# Antibody substitutions against a Clostridium acyltransferase

The target is an acyltransferase from Clostridium chromiireducens.

Target sequence: MKNRSDFMGLCEFKNKDLINLGNNVILNQRSIFDGDGRVEIGNNVWIDSLVTILKGVNIGDNSVIAANSVIAANSVVTKDVPATIVRTI

Starting heavy (HC) and light (LC) variable domains, each numbered sequentially: VH: EVQLVQSGAEVKKPGESLKISCKASGYNFTNYPIGWVRQMPGKGLEWMGIIILVVSAPRYSPSFQGQVTISADKSISTAYLQWSSLKASDTAMYYCARRLRGRTAYGYWGQGTLVTVSS VL: DIQMTQSPSSLSASVGDRVTITCQASQDVSDLLNWYQQKPGKAPKLLIYDATTLQTGVPSRFSGSGSGTDFTLTISSLQPEDIATYYCQQGASGGISTFGQGTKVEIK

Predicted starting complex, target first:
């Protein structure tokens, strides 16, 4: 049984080798991950639909990223829940 | 087959506590959030909040923040909606719902729990 | 918080009529707009998701259009079983969702 990430639909990964996901990461449809700067996503993370994760983003454990969000490049999203920082632009 | 089975109707008095349940089956419970929806008699649907089970984190509509508690017990695939002190204005039908795979739409609904709060 | 405004609040039409219901979001929701049908005493039923995609088992007379802030649900030829209240719901708002106030559809 895989205990890593679960992909709930088609997502786009640019420079996939520089995009690291922890365990229990759920990725919903049409989200985009830009690995042109290393992207780190922790454990127990919900990435909803139509989320754009720009280069160099770090997402901490226990984070919720709301649908239709763009997370600005080089941002650090803390592990606070439900106060997980959601950068809507 | 995905099913959401809610606890039965409740008749309560103002000031009493209440916890209603939504038991899920037919899928991996942790992978899908459970939302709660209120419908007051003769009125429309109101989205109350959601519990995102992979992080065990509830999120609430501003209108319901601090008014209810949303929780879950993963070991029995059950989500809960809870009041510490009911008001007559809490009289309503309450639905739980699950999203479609990977989307924001709610494709699966419980049968509803009628809560009546009266003196 | 994204407000959803449906129009009209109610309508009455004849069997076979084309019925159009609109939904306007206060902010851009992309295509994350969903439509539901609710008959008296029943749970809501999903009709259309992501603005235009028909849910499995829903008759082809139902269709959805729009993107951004303006959305439309169309029933191409109203049937007696389509008597219901219809709701839009946005899925874009920071983990928070909202429903429109509903549109009640009746047969003349």
């Amino acid at each position: 049984m895989k205990n890593r990430s679960d992909f709930m639909g088609l997502c786009e990964f640019k420079n996939k080798d520089l995009i690291n996901l922890g365990n229990n990461v759920i990725l919903n449809q049409r989200s985009i991950f830009d690995g042109d700067g290393r992207v780190e996503i922790g454990n127990n993370v919900w990435i909803d639909s139509l989320v754009t994760i720009l280069k160099g983003v770090n997402i901490g454990d226990n984070s919720v990223i709301a649908a239709n969000s763009v997370i600005a490049a080089n941002s650090v999203v803390t592990k606070d829940v439900p106060a997980t920082i959601v950068r809507t632009i | 087959e995905v099913q959401l089975v809610q606890s039965g109707a409740e008749v309560k008095k103002p000031g009493e506590s209440l916890k209603i349940s939504c038991k899920a089956s037919g899928y991996n419970f942790t992978n899908y959030p459970i939302g709660w929806v209120r419908q007051m008699p003769g009125k429309g649907l109101e989205w109350m909040g959601i519990i995102i089970l992979v992080v065990s984190a509830p999120r609430y509509s501003p209108s319901f923040q601090g008014q209810v508690t949303i929780s879950a017990d993963k070991s029995i695939s059950t989500a809960y909606l809870q009041w510490s002190s009911l008001k007559a204005s809490d009289t309503a039908m309450y639905y739980c719902a699950r999203r479609l795979r990977g989307r924001t739409a709610y494709g699966y609904w419980g049968q509803g729990t009628l809560v009546t709060v009266s003196s | 918080d994204i407000q959803m405004t449906q129009s009209p609040s109610s309508l009455s039409a004849s069997v076979g009529d084309r019925v159009t219901i609109t939904c306007q979001a206060s902010q851009d929701v992309s295509d994350l707009l969903n439509w539901y049908q609710q008959k008296p005493g029943k749970a809501p039923k999903l009709l259309i998701y992501d603005a235009t995609t028909l849910q499995t088992g829903v008759p082809s007379r139902f269709s959805g259009s729009g993107s951004g802030t303006d959305f439309t649900l169309t029933i191409s030829s109203l049937q007696p079983e389509d008597i219901a209240t219809y709701y839009c719901q946005q899925g874009a708002s920071g983990g928070i969702s909202t429903f429109g106030q509903g549109t009640k559809v009746e047969i003349k």

All structures and binding outcomes here are computed predictions, and none is an experimental measurement.

## HC R59H

Problem: HC Arg59, in CDR-H2, grazes target Val64. How does histidine compare?

Solution: Predicted binding is unchanged, so the starting design remains the incumbent. His59 only brushes target Val64 and Asp80, suggesting a peripheral position.

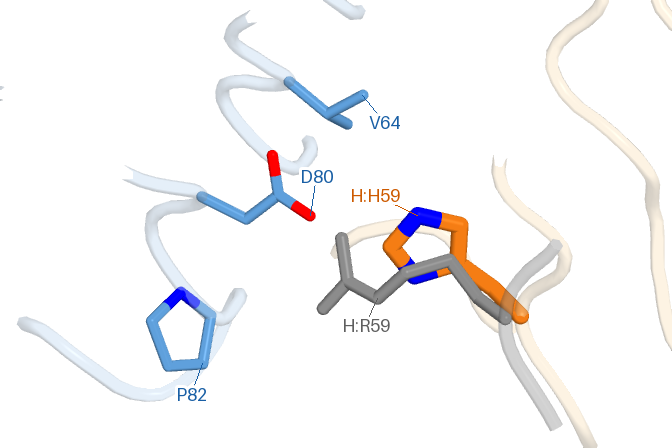
HC R59H near target Val64, Asp80 and Pro82, with the old side chain gray, the new one orange and target residues blue. Dashes in these pictures mark polar contacts in a single prediction; some don't hold up in repeat predictions, and the text doesn't count them.

## HC G102F

Problem: The backbone of HC Gly102, in CDR-H3, hydrogen-bonds to target Ser49 and the backbone of target Gln29. What does phenylalanine do here?

Solution: The variant comes out behind in the prediction. It has no reliable pose, so its contacts are unknown, but a ring may crowd this close backbone approach.

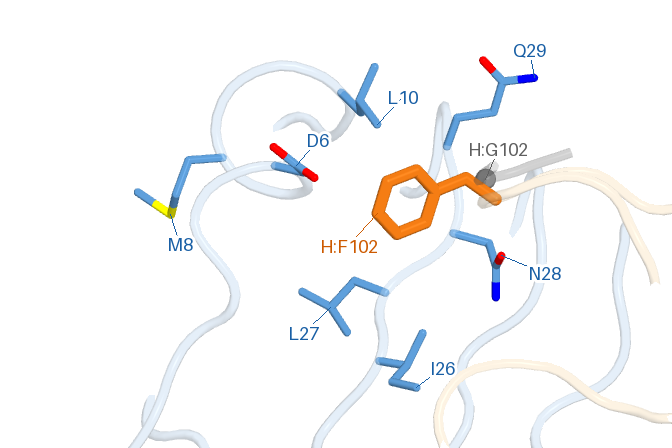
HC G102F near target Met8, Asn28 and Gln29.

## LC L32E

Problem: LC Leu32, in CDR-L1, rests against target Leu50 and Ala67. What follows from introducing glutamate?

Solution: Computed binding goes down sharply, and no dependable pose emerges. Pressing a charge against this nonpolar patch probably costs hydration without offering a partner.

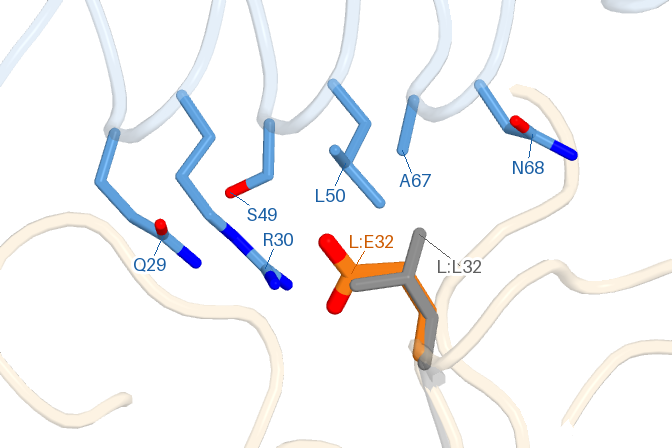
LC L32E near target Arg30, Leu50 and Ala67.

## HC R99S

Problem: HC Arg99, in CDR-H3, forms a salt bridge with target Asp48. How does serine fare?

Solution: The prediction is about level, and the incumbent stays. Ser99 makes no lasting contact, but the pose shifts and HC Arg59 pairs with target Asp48, perhaps compensating.

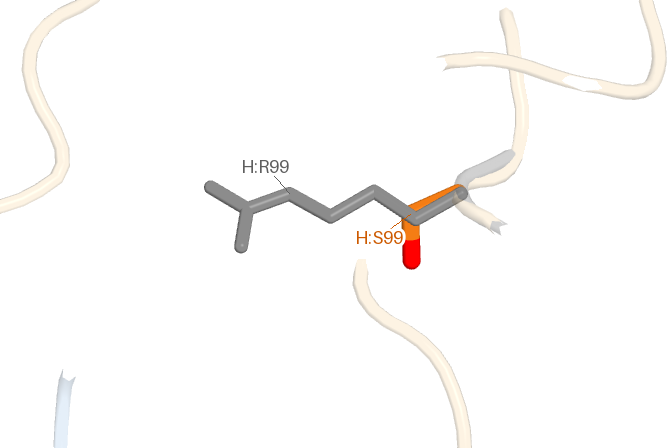
HC R99S, with the old binder laid onto the new pose and no target residue near enough to draw.

## HC G102T

Problem: HC Gly102 bonds through its backbone to target Gln29 and Ser49. What is the effect of threonine, which is small and branched?

Solution: The predicted effect is negative. Thr102 keeps the bond to Ser49 but loses the one to Gln29, and HC Arg101 loses its bond to the backbone of target Phe7. Even a modest side chain seems to disturb the loop.

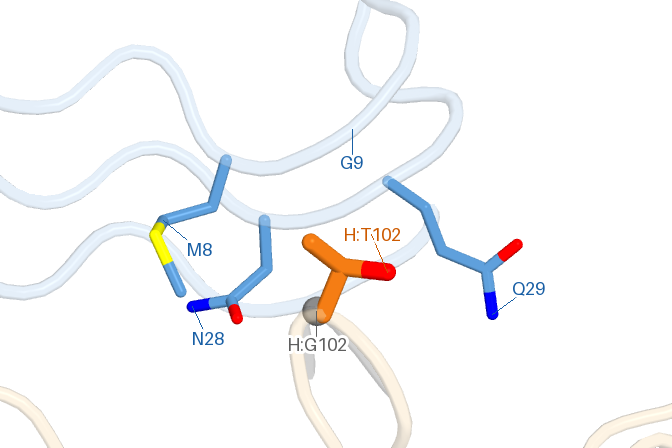
HC G102T near target Met8, Asn28 and Gln29.

## HC G102Y

Problem: Tyrosine offers both a ring and a hydroxyl. What happens when it replaces HC Gly102 beside target Gln29 and Ser49?

Solution: Predicted binding is reduced. Tyr102 keeps the Gln29 bond and reaches target Leu10, but the pose moves. The Ser49 bond disappears, as do contacts from HC Tyr32 and Arg101 to target Met8. Glycine's small size and flexibility probably suit this spot.

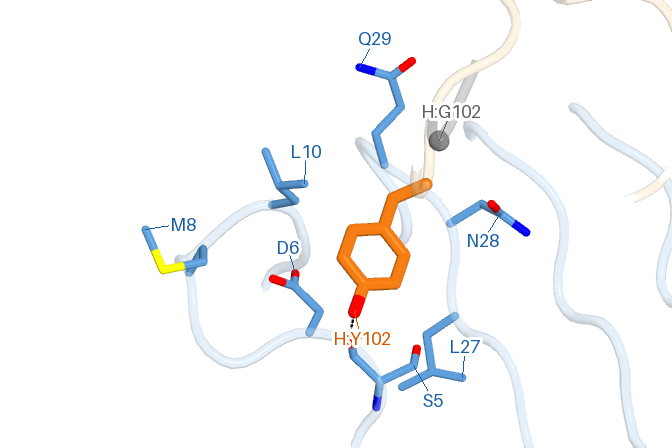
HC G102Y near target Met8, Leu10 and Gln29.

## HC A57T

Problem: HC Ala57, in CDR-H2, has no persistent target contact. What does threonine change?

Solution: Computed binding holds steady, and the substitution is not kept. Thr57 makes no stable contact either, which likely explains the indifference.

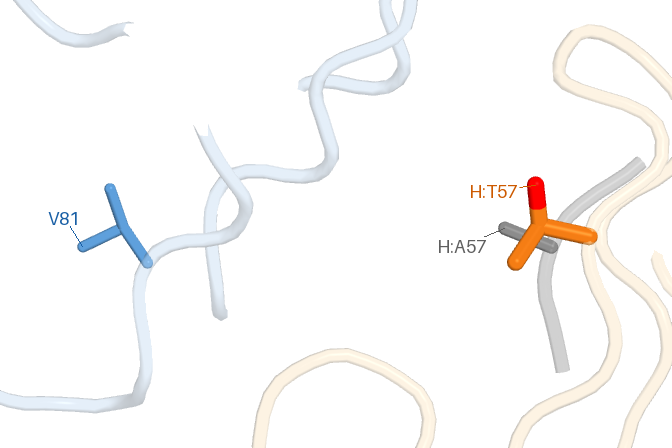
HC A57T near target Val81.

## LC A92G

Problem: LC Ala92, in CDR-L3, lightly touches target Ala67 and Asn68. What comes of removing its methyl group?

Solution: Predicted binding is improved, and this variant becomes the incumbent. Gly92 only skims target Ala66 and Ala67, while HC Arg103 loses its hydrogen bond to target Gln29. These contacts do not explain the gain, though extra room or flexibility may help the loop settle.

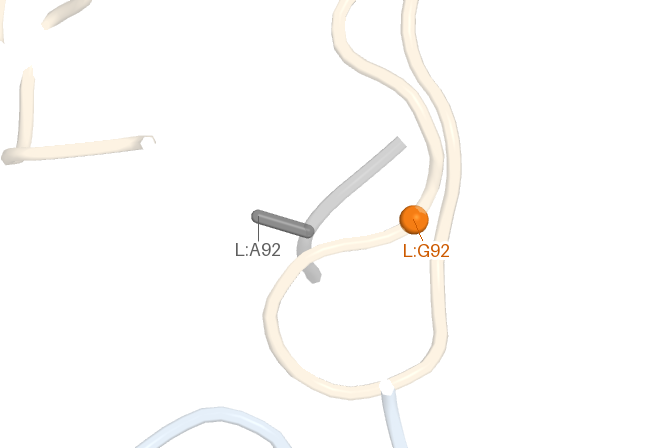
LC A92G, with the old binder laid onto the new pose and no target residue near enough to draw.

## HC R103D

Problem: HC Arg103, in CDR-H3, lies against target Gln29 and close to the like charge of target Arg30. How does reversing its charge play out?

Solution: The predicted effect is neutral, so arginine stays. Asp103 removes the repulsion and hydrogen-bonds to Gln29, but lost packing may offset those benefits.

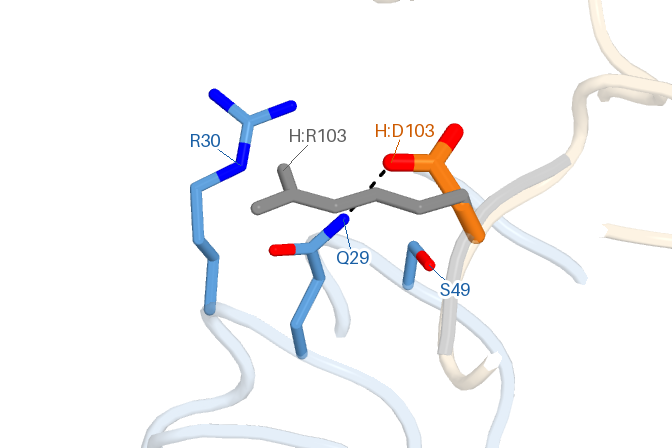
HC R103D near target Gln29, Arg30 and Ser49.

## LC S93G

Problem: LC Ser93, in CDR-L3, makes glancing contact with target Ala67 and Asn68. How does glycine perform here?

Solution: The variant ties with the incumbent in the prediction and is set aside. Gly93 still brushes Ala67, and the serine side chain apparently contributes little.

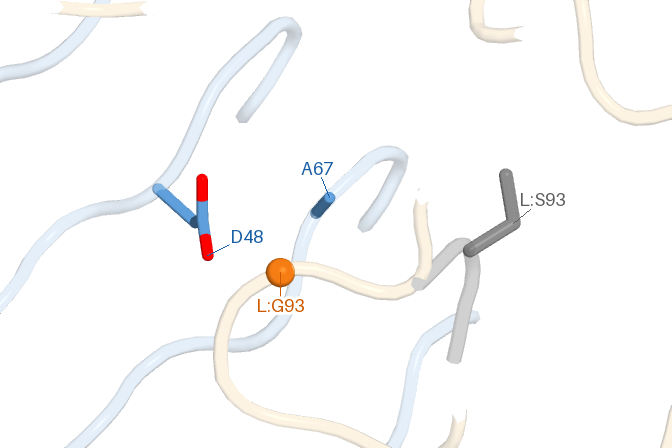
LC S93G near target Asp48 and Ala67, with the old binder laid onto the new pose.

## HC V55A

Problem: HC Val55, in CDR-H2, packs against target Asn62 and Val64. What is the result of shortening it to alanine?

Solution: The substitution is predicted to stabilize the complex and joins LC A92G in the incumbent. Ala55 keeps only the Asn62 contact, while HC Asn31 gains packing against target Ile26. Less bulk may let neighboring loops seat better.

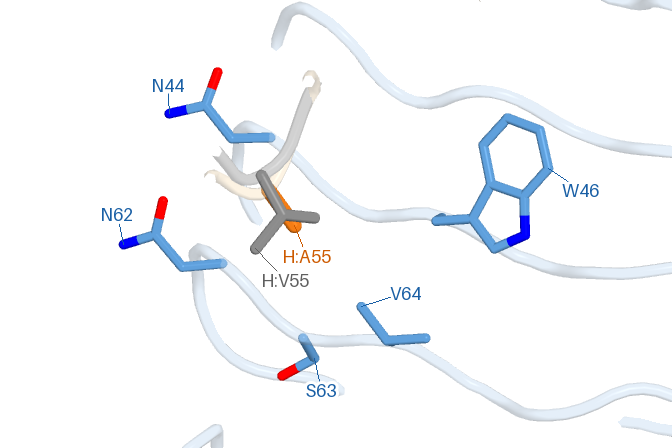
HC V55A near target Trp46, Asn62 and Val64.

## LC G92L

Problem: LC Gly92 now just skims target Ala66 and Ala67. How does leucine compare?

Solution: Computed binding goes down, so glycine stays. Leu92 reaches target Leu50, but HC Asn31, Tyr32 and Arg59 lose their contacts with target Asp6, Met8 and Val64, respectively. With glycine also ahead of alanine, bulk here seems to compromise the wider fit.

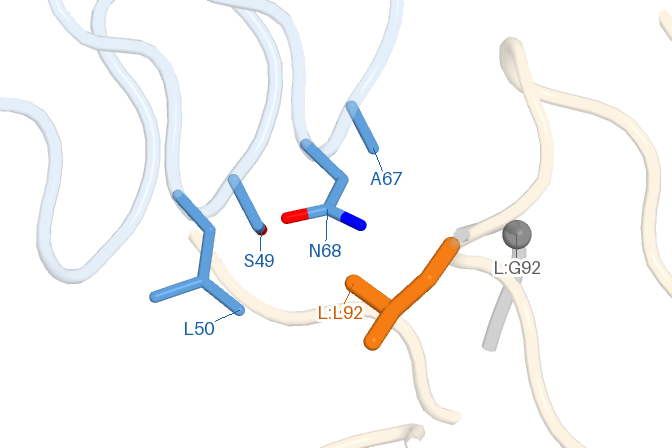
LC G92L near target Leu50, Ala67 and Asn68, with the old binder laid onto the new pose.

## HC V54M

Problem: HC Val54, in CDR-H2, nestles against target Asn24, Ile26, Asn44 and Trp46. What does the longer methionine do?

Solution: This variant falls far behind in the prediction. Met54 keeps those partners and adds target Val45, while HC Ala55 loses target Asn62. The site may favor a compact side chain, although the contacts hardly account for so large a drop.

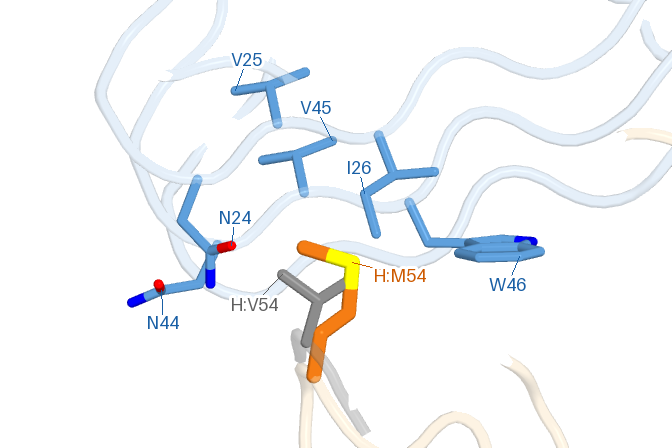
HC V54M near target Ile26, Val45 and Trp46.

## LC G94M

Problem: LC Gly94, in CDR-L3, shares a backbone hydrogen bond with target Ala67. What happens with methionine?

Solution: Predicted binding is essentially the same, leaving the incumbent in place. Met94 loses the bond and only grazes target Ala66 and Ala67, so the bond appears dispensable.

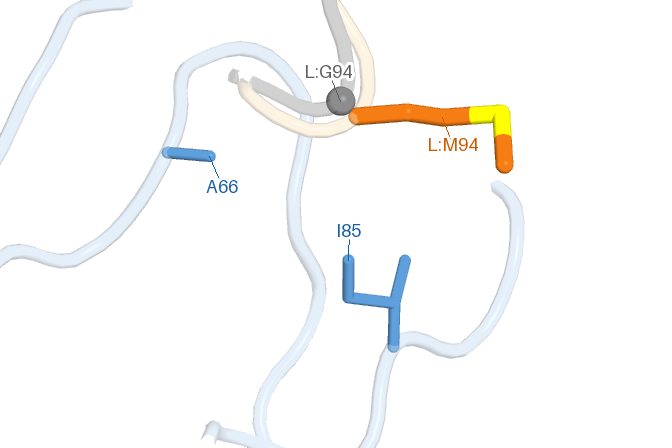
LC G94M near target Ala66 and Ile85.

## LC G94P

Problem: What if proline instead replaces LC Gly94, the backbone partner of target Ala67?

Solution: Proline is predicted to destabilize the complex and is not kept. It packs against target Ala66 and Ala83 without the backbone bond. HC Arg101 also loses a salt bridge to target Asp6, and HC Arg59 leaves target Val64. Since methionine gives up the same backbone bond harmlessly, proline's rigidity is the likelier cause.

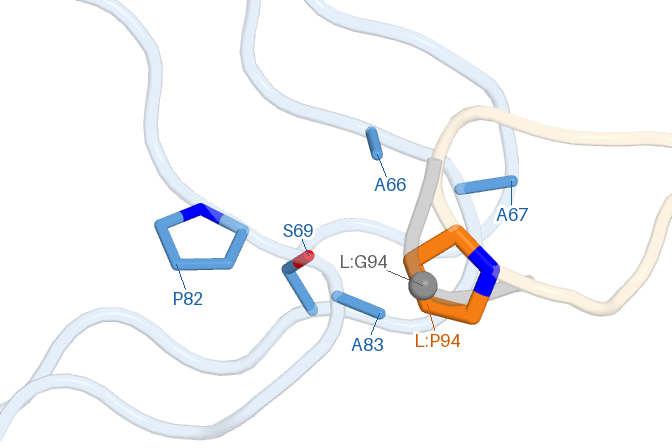
LC G94P near target Ala66, Ala67 and Ala83.

## The final design

The best design carries HC V55A + LC A92G. It comes out far ahead of the start in the prediction, with moderate confidence in the modelled interface.

Final sequences: VH: EVQLVQSGAEVKKPGESLKISCKASGYNFTNYPIGWVRQMPGKGLEWMGIIILVASAPRYSPSFQGQVTISADKSISTAYLQWSSLKASDTAMYYCARRLRGRTAYGYWGQGTLVTVSS VL: DIQMTQSPSSLSASVGDRVTITCQASQDVSDLLNWYQQKPGKAPKLLIYDATTLQTGVPSRFSGSGSGTDFTLTISSLQPEDIATYYCQQGGSGGISTFGQGTKVEIK

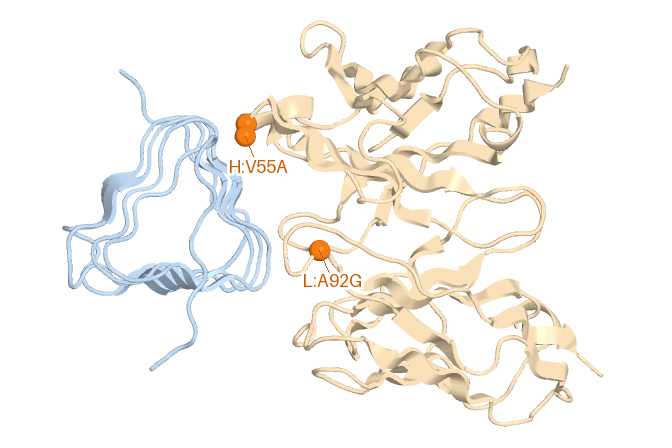
The final complex, with the target pale blue, the binder pale orange and the substituted positions HC 55 and LC 92 as orange spheres.

## What the target wants

The predictions favor compact nonpolar packing on the target's strands. HC Pro33, Ile52 and Val54 cover target Trp46, with Val54 also reaching target Ile26. Along the target's loops, they favor glycine at HC 102, whose backbone meets target Gln29 and Ser49, and nonpolar LC Leu32 against target Leu50. The smallest residues tried do best at HC 55 and LC 92.

Complementary charges complete the modelled interface. LC Asp31 and Asp50 pair with target Arg30, and HC Arg101 with target Asp6, though none of these is varied. HC Arg99 pairs with target Asp48 but appears replaceable. HC 57, 59 and 103 and LC 93 also tolerate the substitutions tried.

The predictions disfavor side chains at HC 102, negative charge at LC 32, extra length at HC 54, bulk at LC 92 and proline at LC 94. A new local contact can come at the cost of the fit elsewhere.